# Design review: a nanobody against a Gemella DUF953 protein

A cysteine at the head of a Cys-Pro-Phe-Cys stretch is the landmark of this site on the target, a DUF953 domain-containing protein from an unclassified Gemella. The effect of each substitution is inferred from computed structures, and neither structures nor outcomes are measured.

Target sequence, possibly one domain of the protein: MMQTFEENIKNFLKIISDDAQNKLSTEEGAIVFVGRSSCPFCRKFAPKLKNVVDQLEKNVYFVDSENVFDNNLVSFREKYNIKTVPALLILKNNEVKVVMDSSLSEKEIENFILA

Starting nanobody: QVQLVESGGGLVQAGGSLRLSCAASGRTFSIYLVGWFRQAPGKERESVAAIGLSSGTAHYADSVKGRFTISRDNSKNTVYLQMNSLKPEDTAVYYCAAPEWDPYGGPPRFDYWGQGTQVTVSS

Here is the predicted structure of the unmutated complex.
């Protein structure tokens, strides 16, 4: 049985964009996923992300792009050039890496996280 | 096209309750998010609550947390706003709104608006 988006992200840590920006500035290795339940590309991407991070035993911070009360969301997306969702971000060596590609394989997601 | 129609407004004493409904018609399967907004006389329109229709996840303005509950009935294409412990400052025209469907995940832009329903809370 295929899991819902909500089931695939249930172990992700839900945060608002201000917190995500802080994590991406201060927490080496922080992984941020920006997405929404209603996006078919996000529904395609989430199970692959879940499988990879479960295997790697890593946490993911989730920013809900449907949260209209996340007042910094527009600025946050502009800062990191997040034009579409799903978006996956990681802080590595004081640099934030971003990918917006729902077609990535689990191996490609793993490579993005570990590179 | 999507059409949104609010109902359930009226006059209520402070401390009372009202339940607003937002009925959607037209291409309702494309609606993924419904927000409630309000505008008091002389003030700018503000967000009150929103609900994702797929997830059921609700979000609230700080001024209404604990007093208002947004919910959905997808089988009726209707979103509800239960307003409890009403205060005179909740007096406003209440609107429901929904963004145009964007499969690529751009920021929600509320393109579809109802005509509004008046809520008046007397002291």
């Amino acid at each position: 049985m295929m899991q819902t988006f909500e089931e695939n992200i249930k172990n992700f840590l839900k945060i608002i964009s201000d917190d995500a920006q802080n994590k991406l500035s201060t927490e080496e290795g922080a992984i941020v996923f920006v997405g929404r339940s209603s996006c078919p590309f996000c529904r395609k991407f989430a199970p692959k992300l879940k499988n990879v991070v479960d295997q790697l035993e890593k946490n993911v911070y989730f920013v809900d792009s449907e949260n209209v009360f996340d007042n910094n969301l527009v600025s946050f997306r502009e800062k990191y050039n997040i034009k579409t969702v799903p978006a996956l971000l990681i802080l590595k060596n004081n640099e934030v890496k971003v990918v917006m590609d729902s077609s990535l394989s689990e191996k490609e997601i793993e490579n993005f996280i570990l590179a | 096209q999507v059409q949104l129609v609010e109902s359930g407004g009226g006059l209520v004493q402070a401390g009372g309750s009202l339940r607003l409904s937002c009925a959607a018609s037209g291409r309702t399967f494309s609606i993924y998010l419904v927000g409630w907004f309000r505008q008091a006389p002389g003030k700018e329109r503000e967000s009150v609550a929103a609900i994702g229709l797929s997830s059921g996840t609700a979000h609230y303005a700080d001024s209404v947390k604990g007093r208002f509950t947004i919910s959905r009935d997808n089988s009726k294409n209707t979103v509800y706003l239960q307003m409890n412990s009403l205060k005179p400052e909740d007096t406003a025209v209440y609107y429901c709104a929904a963004p145009e469907w964007d499969p690529y995940g751009g920021p929600p832009r509320f393109d579809y608006w109802g005509q509004g329903t008046q809520v008046t809370v007397s002291s």

Numbering is sequential along each chain, not by an antibody scheme. Each candidate is made from and compared with the parent sequence, the best design so far. The first parent has no reliable modelled placement on the target, so its residues have no contacts to report.

## 1. Gly105Arg

The first candidate puts a long, positively charged side chain on a glycine in the nanobody's CDR3. As far as binding the target goes, Gly105Arg is predicted to be detrimental. The placement remains uncertain, so no contact explains the drop.

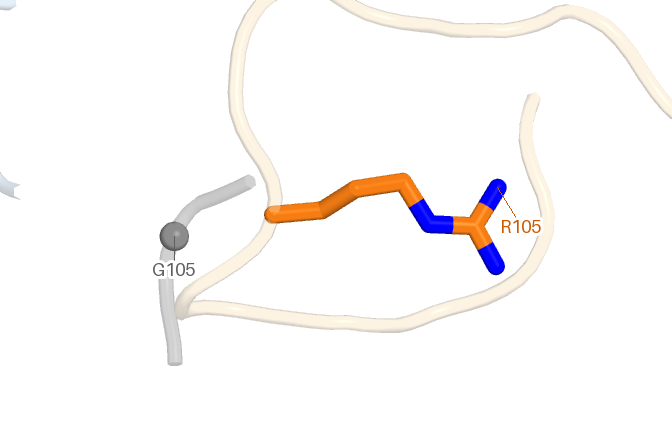
Gly105Arg, with the old binder laid onto the new pose: old side chains are gray, new ones orange and target residues blue, though none is close enough to draw here. Each close-up shows one of several predicted models, with close polar atoms joined by dashes; the text counts only contacts that most of the models share.

## 2. Tyr104Asn

Next door in CDR3, an aromatic ring gives way to a small amide. Against the target, Tyr104Asn makes for a worse predicted binder. No clear pose emerges, and the loss of aromatic surface is only a possible cause.

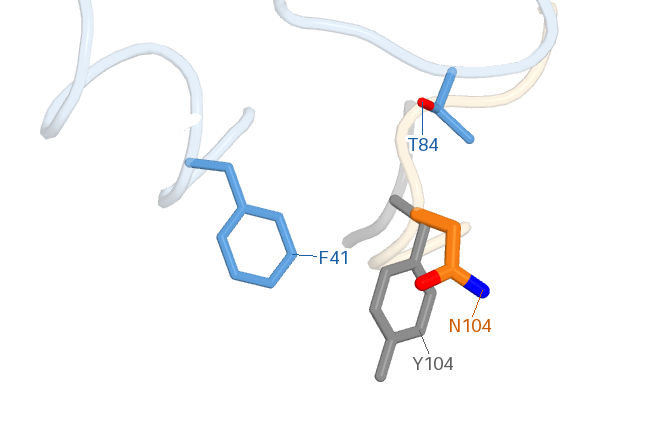
Tyr104Asn, with target Phe41 and Thr84.

## 3. Ser55Arg

This substitution replaces a small CDR2 hydroxyl with a long, basic side chain. It would seem that Ser55Arg leaves predicted affinity lower. The model again cannot place the nanobody, leaving the cause open.

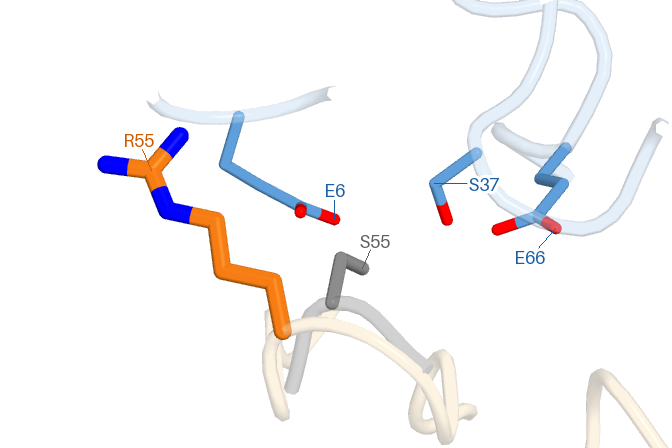
Ser55Arg, with target Glu6, Ser37 and Glu66.

## 4. Tyr104Trp

Here the CDR3 tyrosine becomes a larger aromatic. Predicted affinity after Tyr104Trp: essentially unchanged. The tryptophan rests against target Thr84 and forms a backbone-to-backbone hydrogen bond with Val85. This position seems to tolerate a ring better than an amide, but the substitution is not kept.

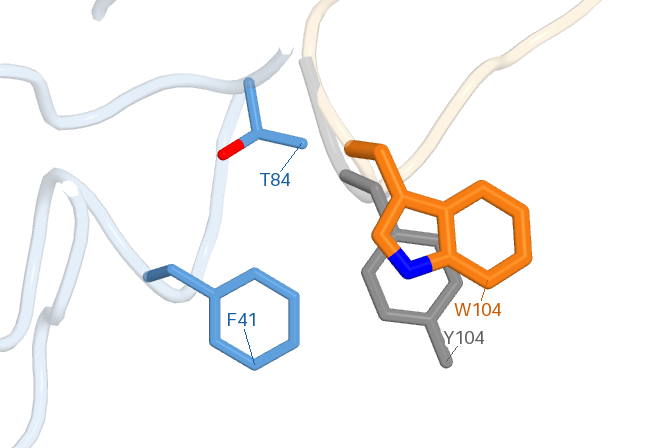
Tyr104Trp, with target Phe41 and Thr84.

## 5. Pro103Thr

Threonine frees the CDR3 backbone from a proline's constraint. For modelled binding, Pro103Thr is detrimental. A looser loop might be responsible, but there is no dependable pose to check this against.

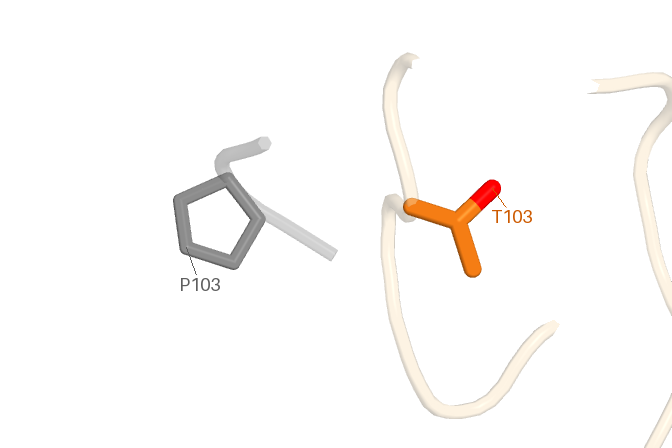
Pro103Thr, with the old binder laid onto the new pose and no target residue close enough to draw.

## 6. Tyr32Asp, Ser55Asp, Glu100Asp and Trp101Asp

Aspartate enters CDR1 at position 32, CDR2 at 55, and CDR3 at 100 and 101. Together these make for a worse predicted binder, still without a settled pose. Added negative charge and lost aromatic surface are both plausible causes.

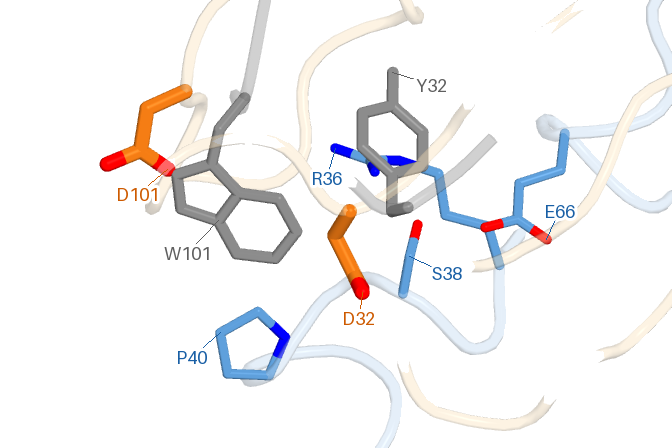
Tyr32Asp and Trp101Asp, with target Arg36, Ser38, Pro40 and Glu66.

## 7. Leu33Phe, Ser54Leu, Trp101Gly and Asp102Gly

CDR1 and CDR2 gain hydrophobic bulk, while CDR3 loses two side chains. It would seem that the set leaves predicted affinity lower. The pose is unresolved, and no single substitution can be blamed.

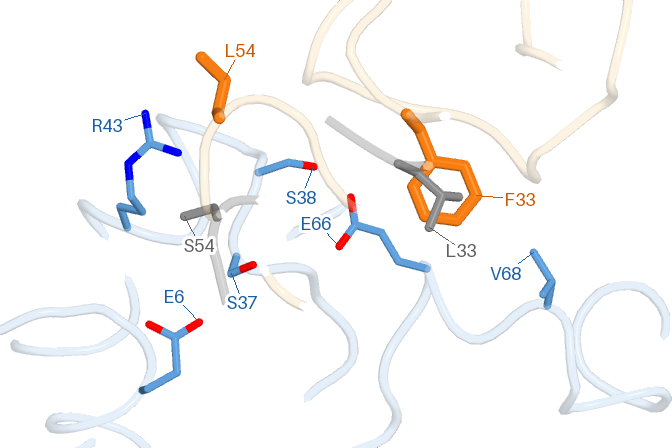
Leu33Phe and Ser54Leu, with target residues including Ser37, Ser38, Glu66 and Val68.

## 8. His59Trp

A CDR2 histidine becomes a broader, more hydrophobic tryptophan. Predicted affinity after His59Trp: greatly improved. The nanobody now takes a defined position, with Trp59 lying against target Asp64, Glu66, Asn67 and Phe69. The indole probably anchors it by covering both the phenyl ring and the nonpolar parts of the polar residues. This candidate becomes the parent sequence.

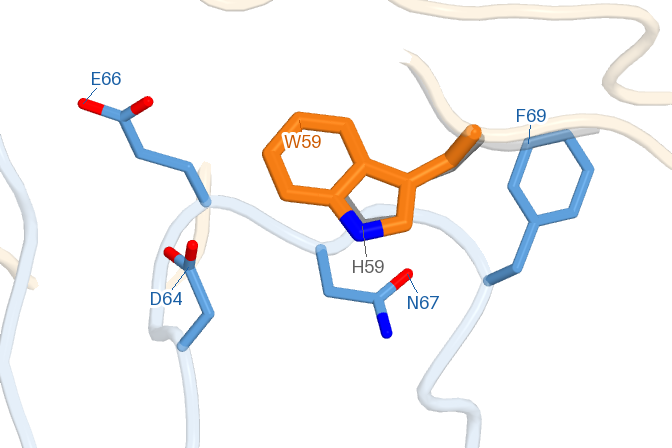
His59Trp, with target Asp64, Glu66, Asn67 and Phe69.

## 9. Gly105Phe

In the new parent, CDR3 Gly105 hydrogen-bonds through its backbone to target Arg77. As far as binding goes, Gly105Phe is predicted to be strongly detrimental.

The phenylalanine leans on Arg77, but the hydrogen bond is gone. The nanobody also loses the contacts of Tyr32 with target Arg36 and Pro107 with Arg77, along with Tyr104's backbone bond to Val85. In this sequence, the loop apparently cannot take the ring without shifting. Gly105 stays.

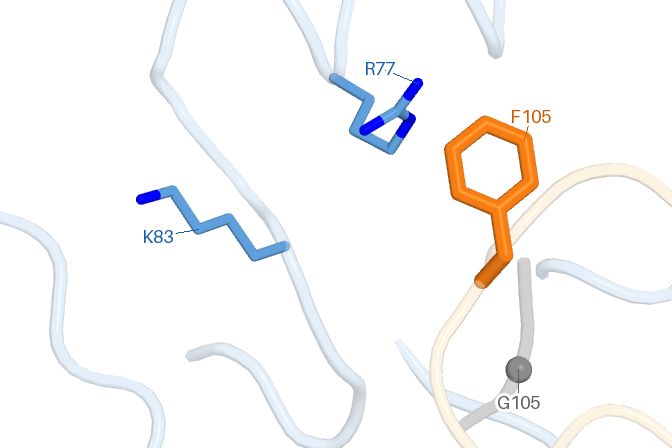
Gly105Phe, with the old binder laid onto the new pose, beside target Arg77 and Lys83.

## 10. Tyr32His, Ser54Tyr, Trp59His and Tyr104Gly

All four nanobody positions meet the target. Tyr32 touches Arg36, Ser38 and Glu66; Ser54 sits against Ser37 and Ser38, hydrogen-bonding to the former; Trp59 covers the patch from Asp64 to Phe69; and Tyr104 contacts Phe41 and bonds to Val85's backbone.

The combination makes for a far worse predicted binder, with no defined pose. Undoing the tryptophan could be enough, though the others may contribute.

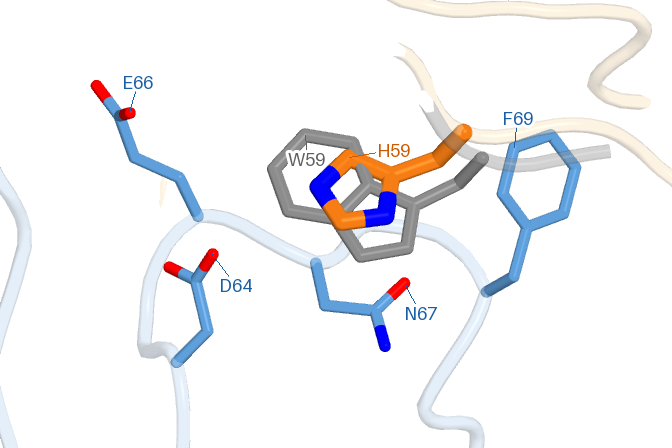
Trp59His, with target Asp64, Glu66, Asn67 and Phe69.

## 11. Phe29Ser, Ser55Asp, Trp59His and Pro103Glu

The nanobody's Phe29, in CDR1, has no steady contact. Ser55 touches target Glu6, Trp59 occupies its patch, and Pro103 grazes Cys39 and Phe41. It would seem that these substitutions leave predicted affinity much lower.

The pose dissolves again. Histidine at 59 is the shared suspect, and an aspartate near target Glu6 could add repulsion.

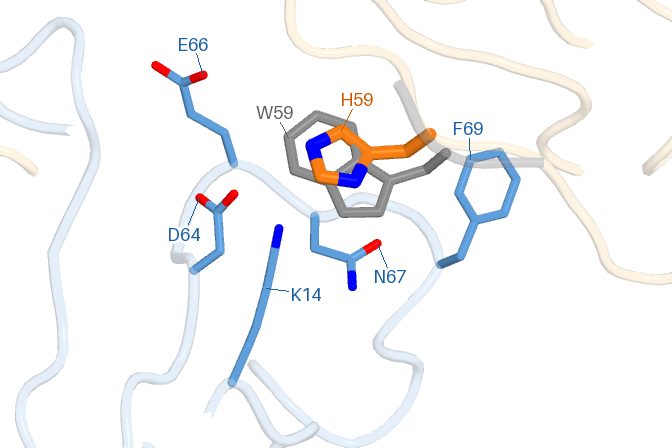
Trp59His, with target Lys14, Asp64, Glu66, Asn67 and Phe69.

## 12. Phe110Tyr

This candidate adds a hydroxyl to a CDR3 ring that rests on target Val68. Predicted affinity after Phe110Tyr: reduced. The tyrosine keeps that contact, and Trp59 gains a hydrogen bond to target Asn67, so the contacts do not explain the decline. A polar group may be costly beside the valine.

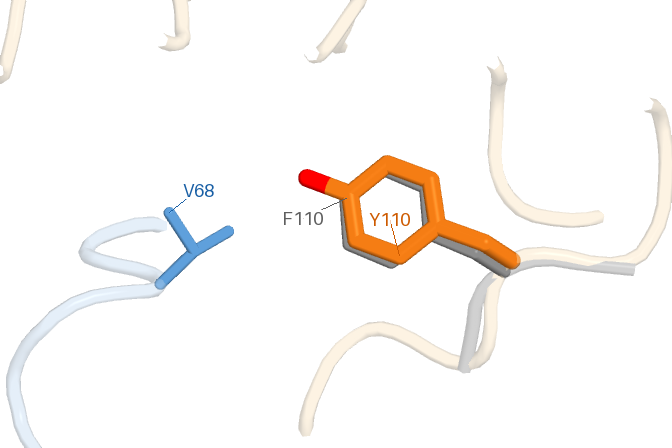
Phe110Tyr, with target Val68.

## 13. Trp101Tyr

Trp101, in CDR3, has no consistent partner on the target. For modelled binding, Trp101Tyr is roughly neutral. The tyrosine only brushes target Arg36, Ser38 and Pro40, which suggests a peripheral position. The parent keeps its tryptophan.

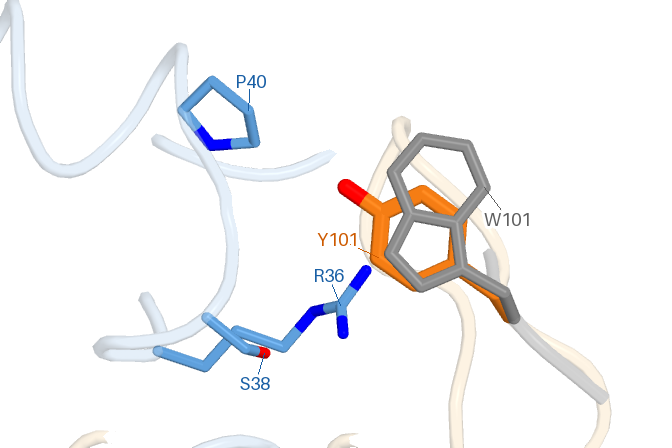
Trp101Tyr, with target Arg36, Ser38 and Pro40.

## 14. Tyr32Ile, Ser54Gln, Tyr104Asn and Gly105Leu

These substitutions replace the nanobody residues that meet target Arg36, Ser38 and Glu66 (Tyr32), Ser37 and Ser38 (Ser54), Phe41 and Val85 (Tyr104), and Arg77 (Gly105). They make for a much worse predicted binder. The placement becomes unreliable even with Trp59 present, so that anchor evidently needs support from other contacts.

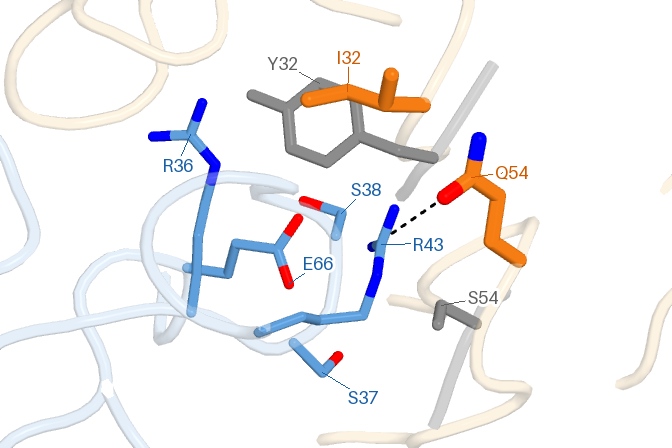
Tyr32Ile and Ser54Gln, with target Arg36, Ser37, Ser38, Arg43 and Glu66.

## 15. Pro108Val

CDR3 Pro108 only skims target Ser65 and Glu66. It would seem that Pro108Val leaves predicted affinity higher. The valine settles against target Val68, while nanobody Ala50 loses its contact there. A branched hydrophobic side chain probably covers Val68 better, and removing proline may help the loop adjust. Val108 joins Trp59 in the parent sequence.

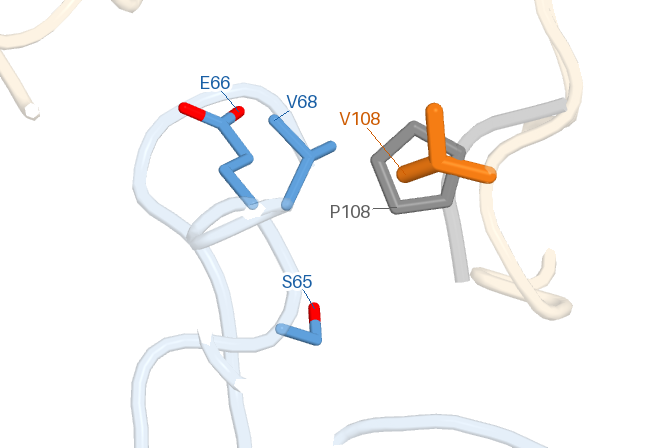
Pro108Val, with target Ser65, Glu66 and Val68.

## 16. Ser54Ile

In this parent, CDR2 Ser54 hydrogen-bonds to target Ser37 and Arg43 and lies against Ser37 and Ser38. Predicted affinity after Ser54Ile: about the same. Isoleucine still touches both serines but forms neither bond, so extra nonpolar contact may offset the loss. The parent is unchanged.

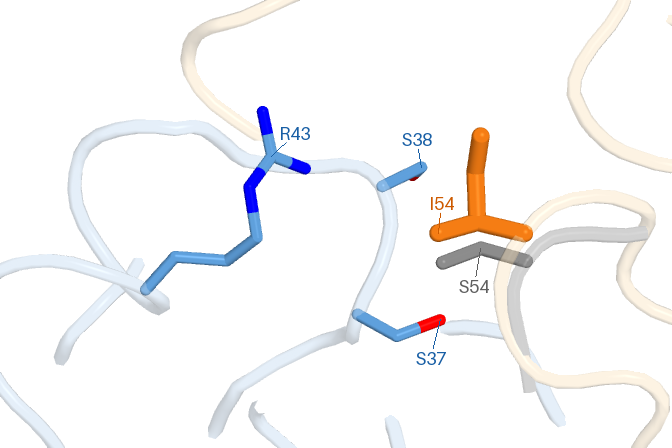
Ser54Ile, with target Ser37, Ser38 and Arg43.

## 17. Trp59Ala

The CDR2 indole spanning target Asp64, Glu66, Asn67 and Phe69 is cut back to a methyl group. As far as binding goes, Trp59Ala is predicted to be severely detrimental.

Alanine reaches only Phe69. Nanobody Ala50 regains target Val68, but Ser54 loses its contacts with Ser37 and Ser38. The large ring seems both to cover its own patch and to hold CDR2 in place.

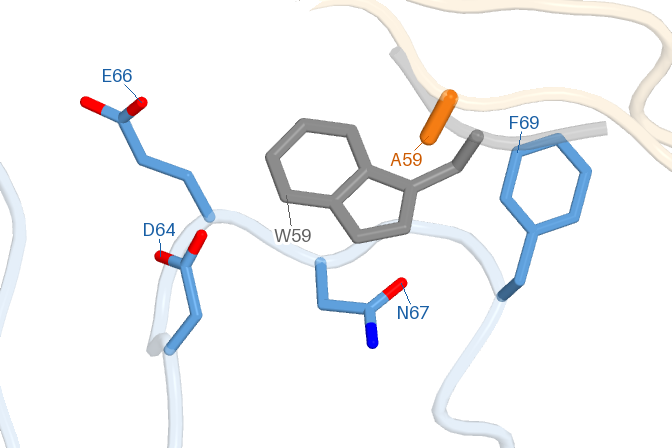
Trp59Ala, with target Asp64, Glu66, Asn67 and Phe69.

## 18. Ser54Ile, Glu100Asp, Gly105Phe and Arg109Thr

Nanobody Ser54 bonds to target Ser37 and Arg43, and Gly105 to Arg77. Glu100 and Arg109, both in CDR3, have no steady contacts. Against the target, the four substitutions make for a better predicted binder, and all enter the parent sequence.

Phe105 now nestles among target Arg36, Cys39, Pro40, Phe41 and Val85, its backbone hydrogen-bonding to Arg36 and Arg77. Nanobody Gly106 adds a backbone bond to Arg36, and Pro107 reaches Val74. Ile54 touches only Ser38, while Asp100 and Thr109 have no steady partners. Tyr32 lets go of target Arg36, and Trp101 of Ser38.

The largely hydrophobic pocket suits a phenyl ring, yet Gly105Phe alone fared badly in candidate 9. Val108, Asp100 or Thr109 may let the loop present it differently, but the gain cannot be assigned to one substitution.

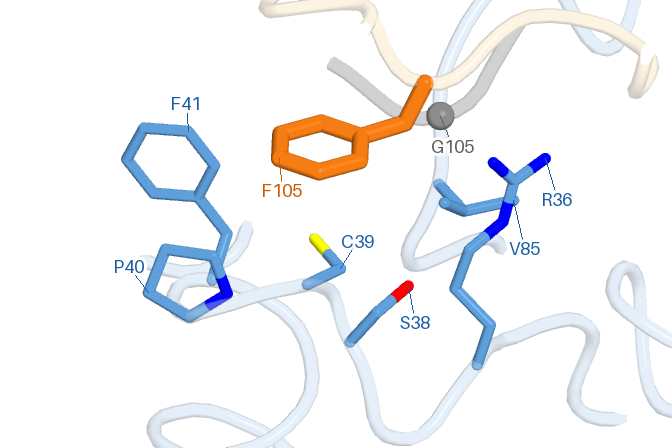
Gly105Phe, with target Arg36, Ser38, Cys39, Pro40, Phe41 and Val85.

## 19. Trp59His, Phe105Gly, Val108Pro and Thr109Arg

Four nanobody positions revert to their starting residues: Trp59 on the patch around target Phe69, Phe105 in the pocket by Cys39, Val108 on Val68, and Thr109, which has no steady contact. It would seem that this leaves predicted affinity far lower. No reliable pose survives, consistent with removing three contact points at once.

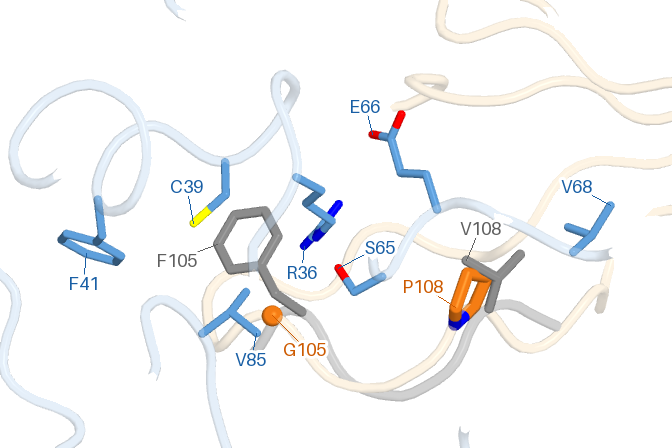
Phe105Gly and Val108Pro, with target residues including Arg36, Cys39, Phe41, Val68 and Val85.

## The resulting design and what the target favors

Candidate 18 is the best overall, carrying Ser54Ile, His59Trp, Glu100Asp, Gly105Phe, Pro108Val and Arg109Thr. It is predicted to bind far better than the start, with a confidently modelled interface.

Final nanobody: QVQLVESGGGLVQAGGSLRLSCAASGRTFSIYLVGWFRQAPGKERESVAAIGLISGTAWYADSVKGRFTISRDNSKNTVYLQMNSLKPEDTAVYYCAAPDWDPYFGPVTFDYWGQGTQVTVSS

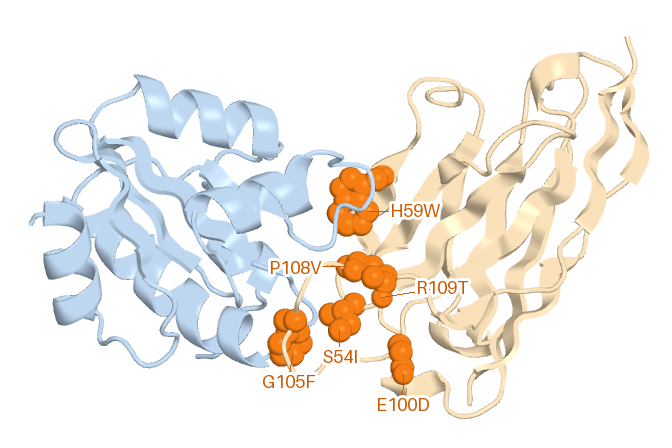
The final complex, with the target pale blue, the binder pale orange and side chains that differ from the start as orange spheres.

The predictions favor, above all, a broad aromatic at nanobody position 59, covering target Asp64, Glu66, Asn67 and Phe69. Tryptophan serves, whereas histidine and alanine fall far short. They also favor hydrophobic side chains on target Val68, here Val108 and Phe110. Phenylalanine at 105 fills the pocket by target Cys39 and Phe41, with the loop's backbone bonding to Arg36 and Arg77, but it is favored only alongside the other substitutions.

Around these, nanobody Tyr32 meets target Ser38 and Glu66, Ser55 meets Glu6, and framework Ser47 meets Phe69. Position 54 accepts serine or isoleucine, and 101 tryptophan or tyrosine. The predictions argue against shrinking Trp59, adding a hydroxyl at 110, replacing several contact residues together, or adding bulk at 105 without checking that the loop can accommodate it.